# Nanobody swaps against a Zobellella metal-binding protein

A histidine on a helix of the target, a metal-binding protein from Zobellella, sits where CDR1 and CDR3 of the starting nanobody meet.

Target sequence: MVQQRRLFNPETEMTHAHDLLHTLLAHARPVPATHIHAFVAERFGKAARFCTCSHQDLSLDELLPIMQAKGKLVLTEQGWQLNFAEVCAH

Starting binder: QVQLVESGGGMVQPGGSLRLSCAASGFISDDDIMSWVRRAPGKGPEWVSTISVSSGTINYADSVKGRFTISRDNAKNTLYLQMNSLKPEDTALYYCAALIYDDGELHWGQGTQVTVSS

The predicted pose of the binder on its target:
Amino acid sequence: MVQQRRLFNPETEMTHAHDLLHTLLAHARPVPATHIHAFVAERFGKAARFCTCSHQDLSLDELLPIMQAKGKLVLTEQGWQLNFAEVCAH
Amino acid sequence: QVQLVESGGGMVQPGGSLRLSCAASGFISDDDIMSWVRRAPGKGPEWVSTISVSSGTINYADSVKGRFTISRDNAKNTLYLQMNSLKPEDTALYYCAALIYDDGELHWGQGTQVTVSS
């Protein structure tokens, strides 16, 4: 029932996934997987909830796989960063 | 839709300077982040510099700090990269990139070639 408690907080301001993409781009270096939650909490708050054009009320742990699957982010040994491989598309 | 066209590349001797321009067509707002990315022969893309007007930040890769300066002229819808004290390792195809807030897409130009050799 944890999911239902999240649905009962309509006053929570949601952060669009584009804001996270812009923040990672401006940071300009990978954010280690062990630090990504602290990094995000510093900039968006510990209670931040995220949305995309097609998803609402996401945790960071729910958002990151979605952004990775869409090809927006990659996770390497150095951490999370924007996916620059699109420049190399054939 | 946004289109980006880079210019200002060329051949220069080590220690020389070049100024790259990236003309954007279409709507670019203060919420959009613009970057320079380069690709040296036989290598993957390397981020060079980013400017964000909305957050008031400018960042550089360590390899170019103190030598390169990014700037943006919103009235002309143009991004610049001033490159000073150029080195042979700066030889690359330089791309302008824009991360558009409204669609979350990273848009790229076709690149402008910079060649630094003695």

That histidine is the target's His22, and it shares its helix with His18, Asp19, Leu21, Leu25 and Ala26. The binder's framework covers a second patch, made of the target's Phe84, Val87 and Cys88. Numbering runs sequentially along each chain and follows no antibody scheme.

All structures and effects on binding here are computed, not measured. Each variant is built on and compared with the reference, the best design so far.

## 1. Y101Q

With Y101Q, the binder's predicted hold on the target is looser. In the reference, Tyr101 of CDR3 lies against the target's His18, Asp19 and His22, with a hydrogen bond to Asp19 and a backbone hydrogen bond to His18. The variant cannot be placed reliably on the target. Glutamine can form hydrogen bonds but lacks a broad ring, which probably matters beside these histidines. Tyr101 stays.

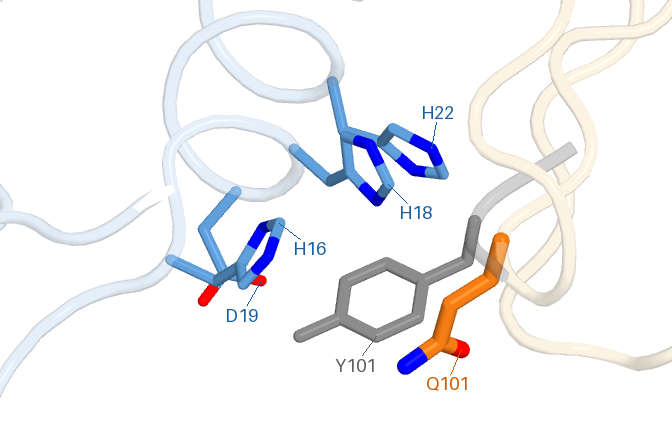
Y101Q laid onto the reference pose, with the old side chain in gray, the new one in orange and the target's His16, His18, Asp19 and His22 in blue. The close-ups each come from a single predicted structure, whose polar contacts are dashed; only those that persist from model to model count as bonds in the text.

## 2. D31Y/I33L/E105Q

Once D31Y/I33L/E105Q is introduced, the modelled interaction weakens. In CDR1 of the reference, Asp31 makes a backbone hydrogen bond to the target's His22, and Ile33 rests on His22 and Leu25. Glu105 in CDR3 forms a salt bridge with the target's Lys72, which neutral glutamine cannot reproduce. That loss may contribute, but the variant has no dependable pose and the swaps cannot be separated. None is kept.

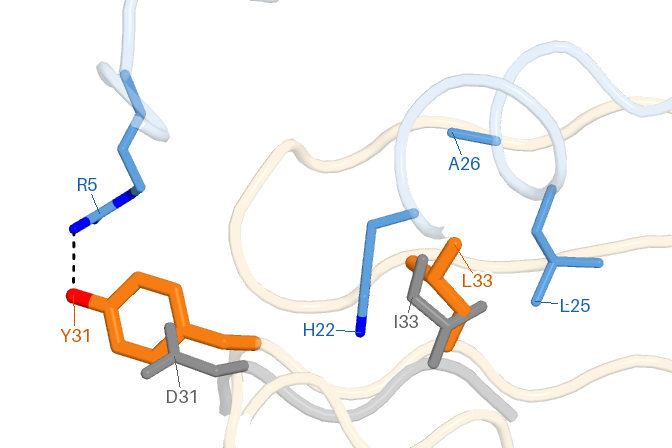
I33L and D31Y with the target's Arg5, His22, Leu25 and Ala26.

## 3. D31T/Y101S

For D31T/Y101S against this target, the prediction is unfavorable. The binder's Asp31 and Tyr101 both meet the target's His22 in the reference, and no clear binding mode emerges once they are replaced. Serine is far too small to fill the space of a tyrosine. This agrees with Y101Q in suggesting that the ring matters, although Thr31 may share the blame. The reference is unchanged.

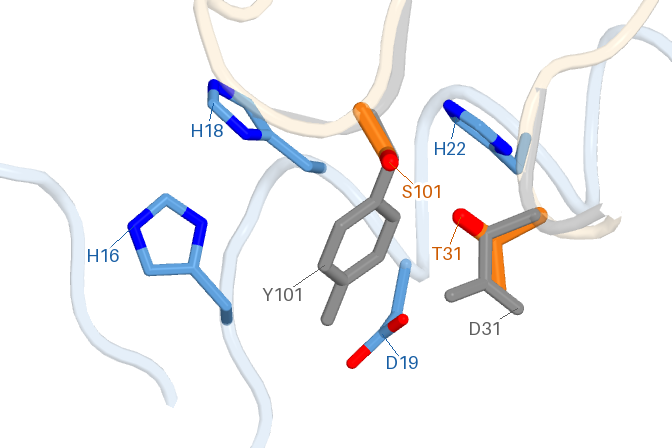
Y101S and D31T laid onto the reference pose, beside the target's His16, His18, Asp19 and His22.

## 4. S35Y/L99V/D102H

S35Y/L99V/D102H is computed to be unfavorable for binding. Leu99 of CDR3 normally nestles against the target's Leu21, His22 and Leu25. Ser35 of CDR1 only grazes the target's Leu25, as Asp102 of CDR3 does His18. A shorter valine may fall short of the helix, and a tyrosine may crowd it, but the variant's placement is too uncertain to tell. The set is dropped.

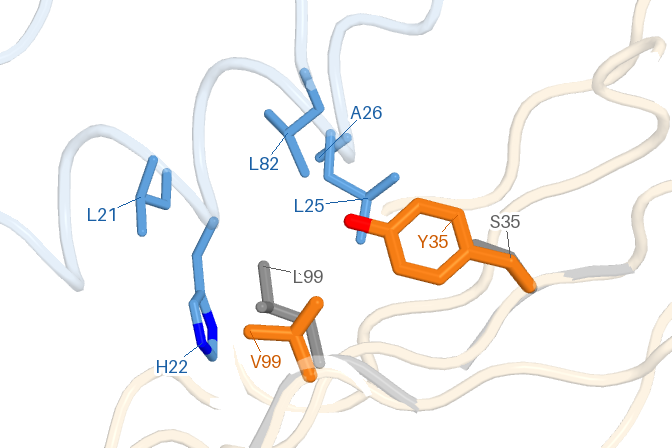
L99V and S35Y with the target's Leu21, His22, Leu25, Ala26 and Leu82.

## 5. T57L/L99S

The T57L/L99S change hurts predicted binding. Thr57 in CDR2 has only a glancing contact with the target's Ala26, whereas the binder's Leu99 covers the leucines of the target helix. The variant yields no trustworthy pose. A small polar serine would plausibly leave that hydrophobic surface poorly covered, though Leu57 is not tested separately. Neither swap is kept.

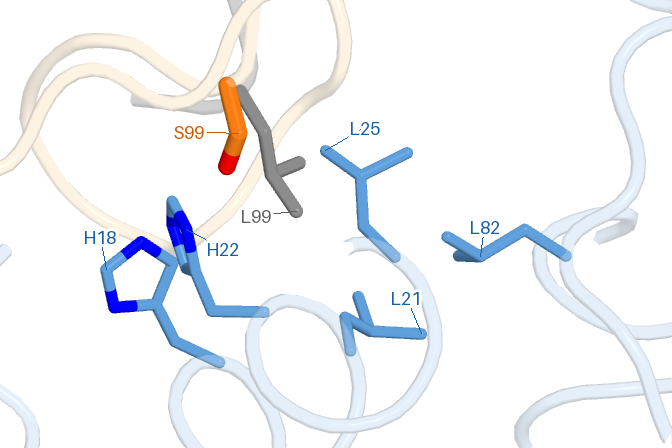
L99S with the target's His18, Leu21, His22, Leu25 and Leu82.

## 6. L99F/Y101T/E105W

L99F/Y101T/E105W comes out as a predicted loser for binding the target. These CDR3 swaps alter the contact with the target's Leu21 and Leu25, remove the ring beside His18 and Asp19, and take away the charge that pairs with Lys72. The new contacts cannot be assigned with confidence. With so much disturbed, the result says little about phenylalanine at position 99 by itself. The starting design remains the reference.

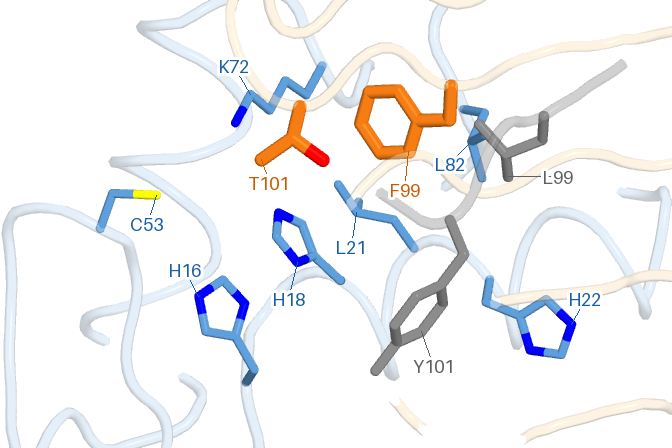
L99F and Y101T among target residues including His18, Leu21, His22, Lys72 and Leu82.

## 7. S55L

With S55L, the predicted hold on the target is far tighter. Ser55 in CDR2 has no lasting contact, while Leu55 reaches the target's Ala26, whose methyl group suits a nonpolar partner.

Elsewhere, the binder's Asp62 gains a salt bridge with the target's Arg29, although the binder's Lys65 also brings a like charge near that arginine. Framework Pro45 loses touch with the target's Cys88. The gain may therefore reflect a shift in how the binder sits as well as the new hydrophobic contact. This variant becomes the reference.

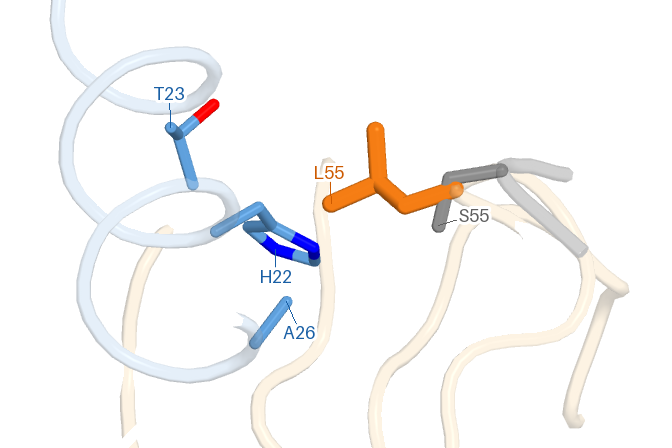
S55L with the target's His22, Thr23 and Ala26.

## 8. L106F

Once L106F is introduced, the computed interaction weakens. Leu106 in CDR3 touches the target's Phe84, and Phe106 keeps that contact while extending to Leu25 and Leu82. Meanwhile, the binder's Pro45 parts from the target's Val87. The larger ring may disturb the neighboring framework fit, so touching more of the target is not automatically an improvement. The reference keeps Leu106.

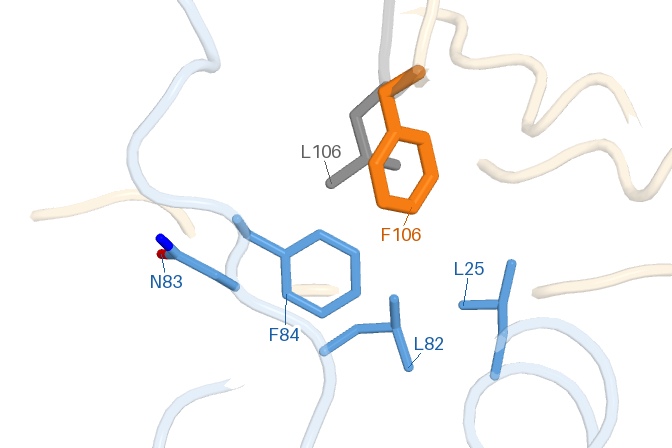
L106F with the target's Leu25, Leu82, Asn83 and Phe84.

## 9. L99W/D103E/L106F

For L99W/D103E/L106F, all in CDR3, the prediction is favorable. Trp99 retains the leucine's contacts with the target's Leu21, His22 and Leu25 and adds His18 and Leu82. Phe106 again spans the target's Leu25, Leu82 and Phe84. Position 103 stays peripheral: aspartate brushes the target's His18 and Lys72, and glutamate only His18. The binder's Leu55 picks up the target's His22, while its Thr50 loses Leu25.

Since L106F alone is unfavorable, the broad indole of Trp99 is the likeliest source of the gain, perhaps together with Phe106. All three swaps enter the reference.

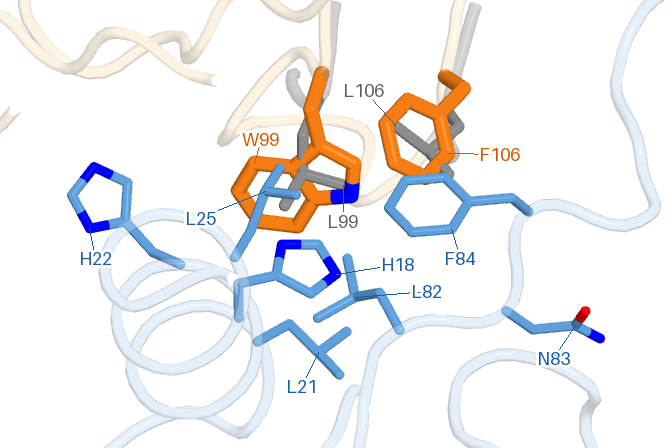
L99W and L106F with target residues including His18, Leu21, His22, Leu25, Leu82 and Phe84.

## 10. W99L

W99L is predicted to be strongly unfavorable for binding. The restored leucine reaches only the target's Leu21 and Leu25, giving up His18, His22 and Leu82. The binder also loses the contact from Leu55 to Ala26 and a backbone hydrogen bond from Tyr60 to Arg29, though its Glu105 no longer lies near the target's like-charged Glu86.

This reversal isolates position 99 and supports the view that, alongside Glu103 and Phe106, tryptophan fills a space that leucine cannot. Trp99 stays.

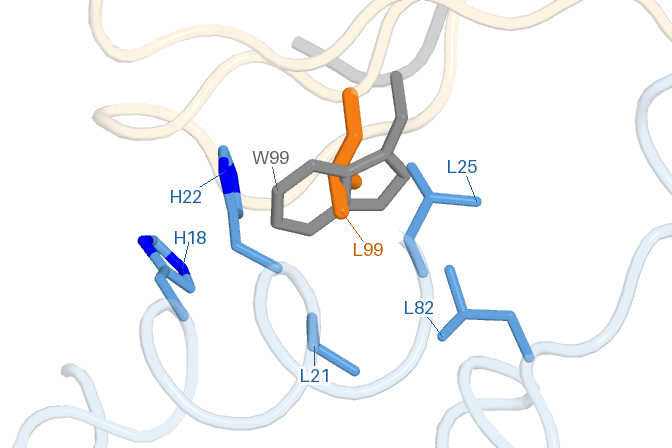
W99L with the target's His18, Leu21, His22, Leu25 and Leu82.

## 11. I58K

The I58K change helps predicted binding. Neither isoleucine nor lysine at this CDR2 position makes sustained contact with the target. The binder's Leu55 actually loses the target's His22 and Ala26, and its Tyr60 loses the backbone hydrogen bond to Arg29. The contacts do not explain the improvement. Lys58 is carried forward.

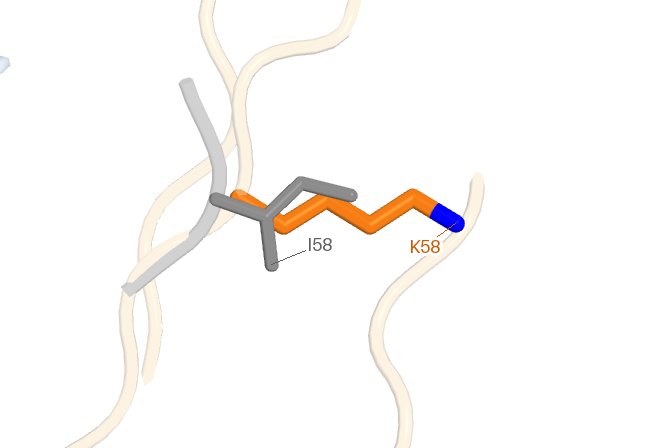
I58K, with no target residue close enough to be drawn.

## 12. D102S

D102S is a predicted loser by a wide margin. Asp102 in CDR3 only skims the target's Leu7 and His18, and Ser102 skims His18 alone. The binder's Tyr60 regains its backbone hydrogen bond to the target's Arg29, while framework Arg39 comes away from the target's Cys88. These modest changes hardly account for so large a drop. The aspartate might support the loop's shape or supply a useful charge, and it stays.

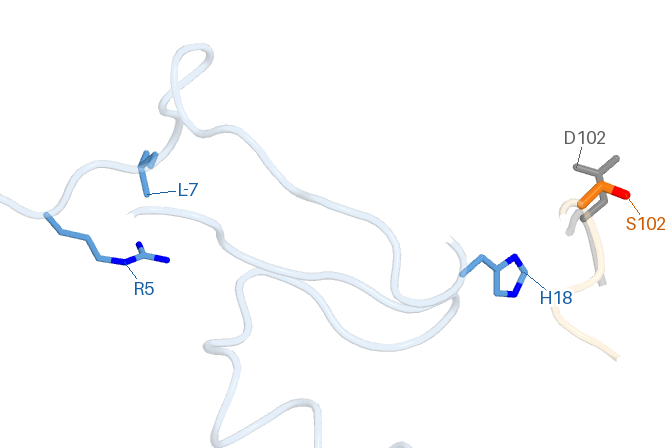
D102S with the target's Arg5, Leu7 and His18.

## 13. D31Y/W99N/F106W

With D31Y/W99N/F106W, the expected hold on the target is far looser. In the reference, the binder's Trp99 and Phe106 jointly cover the target's Leu25 and Leu82, and Asp31 makes its backbone hydrogen bond to His22. The variant has no convincing docked arrangement. Trading the indole for a small polar asparagine is a likely cause, given W99L, but the added bulk at positions 31 and 106 could also contribute. All three swaps are discarded.

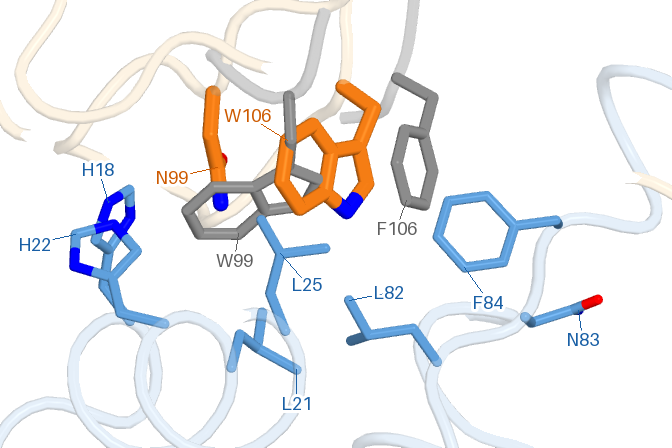
F106W and W99N with target residues including His18, His22, Leu25, Leu82 and Phe84.

## 14. V53E

Once V53E is introduced, the modelled interaction weakens. Position 53 in CDR2 holds no stable contact as either valine or glutamate, and the only contact gained is between the binder's Leu55 and the target's His22. This leaves the result unexplained, although a new charge could affect how the loop sits. Val53 is retained.

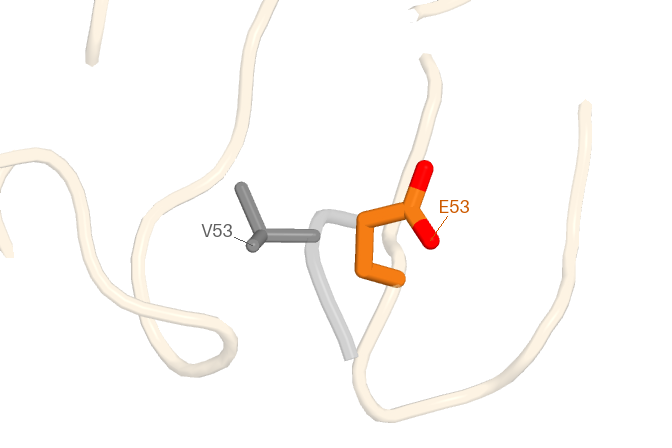
V53E, with no target residue near enough to appear.

## 15. L55Y/G104S/F106G

For L55Y/G104S/F106G, the prediction is strongly unfavorable. Leu55 in CDR2 has no persistent contact in this reference. In CDR3, Gly104 makes a backbone hydrogen bond to the target's Lys72, and Phe106 lies against Leu25, Leu82 and Phe84.

The variant's position on the target is unresolved. Glycine at 106 would probably leave a hydrophobic gap, and serine at 104 may restrict a backbone shape that glycine allows, but no swap is isolated. The reference stands.

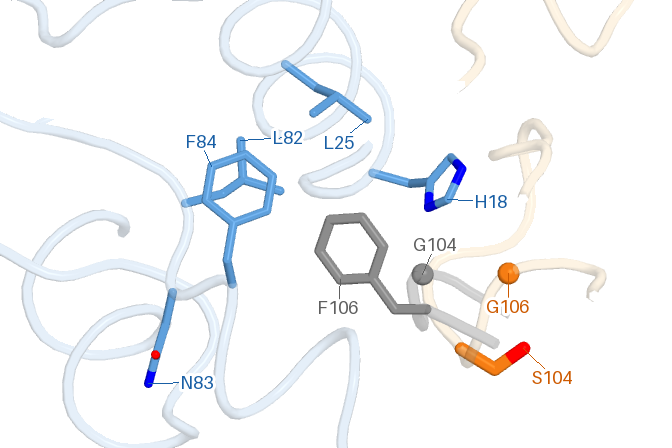
F106G and G104S with the target's His18, Leu25, Leu82, Asn83 and Phe84.

## 16. S52V/E105D

S52V/E105D comes out as a predicted winner for binding the target. Ser52 in CDR2 has no regular partner, whereas Val52 settles against the target's Ala26. In CDR3, the shorter Asp105 preserves the salt bridge that Glu105 makes with the target's Lys72, though it lies near the like-charged Glu86. The new nonpolar contact is a plausible source of the gain, but neither swap is tested alone. Both are kept.

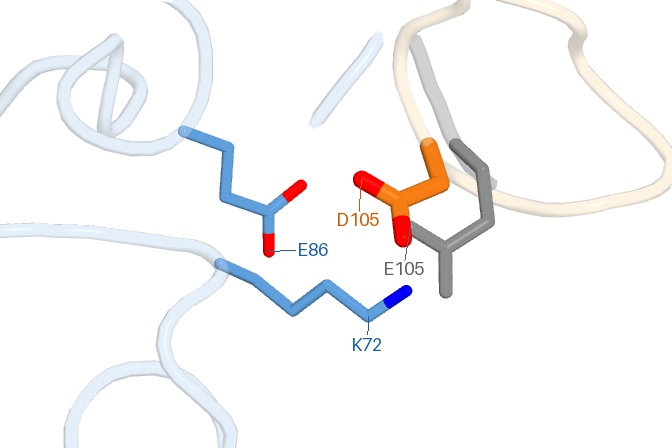
E105D with the target's Lys72 and Glu86.

## The resulting design

The best design overall is variant 16, which carries S52V/S55L/I58K/L99W/D103E/E105D/L106F. It is predicted to bind far better than the starting nanobody, and its interface is modelled with confidence.

Final sequence: QVQLVESGGGMVQPGGSLRLSCAASGFISDDDIMSWVRRAPGKGPEWVSTIVVSLGTKNYADSVKGRFTISRDNAKNTLYLQMNSLKPEDTALYYCAAWIYDEGDFHWGQGTQVTVSS

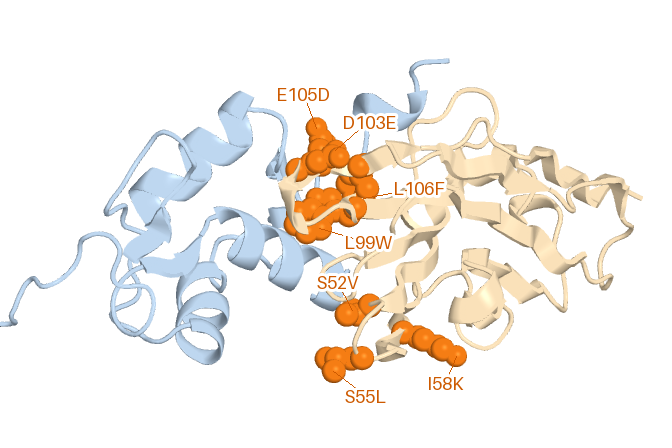
The whole final complex, with the target in pale blue, the binder in pale orange and the side chains that differ from the start as orange spheres.

## What this target wants from a binder

The predictions favor an aromatic CDR3. Trp99 covers the target's His18, Leu21, His22 and Leu25, while Tyr101 lies against the histidines and hydrogen-bonds to Asp19. Phe106 links the target's Leu25 to Leu82 and Phe84, but it appears in an improved design only alongside Trp99. Gly104 and an acidic residue at 105 engage the target's Lys72.

In CDR2, nonpolar side chains within reach of the target's Ala26 accompany gains, first Leu55 and then Val52, although Leu55 no longer makes that contact in the final design. Lys58, Val53 and Asp102 are each preferred to the alternative compared singly, for reasons the contacts do not reveal.

In CDR1, Asp31 and Ile33 meet the target helix around His22. Framework residues Val37, Arg39, Pro45, Trp47, Tyr95 and Trp108 cover the target's Phe84, Val87 and Cys88 patch with a largely hydrophobic surface, and Asp62 pairs with the target's Arg29. No swap tests these framework positions.

The predictions argue against smaller or nonaromatic side chains at 99 and 101, serine at 102 and glutamate at 53. Removing the charge at 105 or the side chain at 106 also looks risky, though that evidence comes only from combined swaps.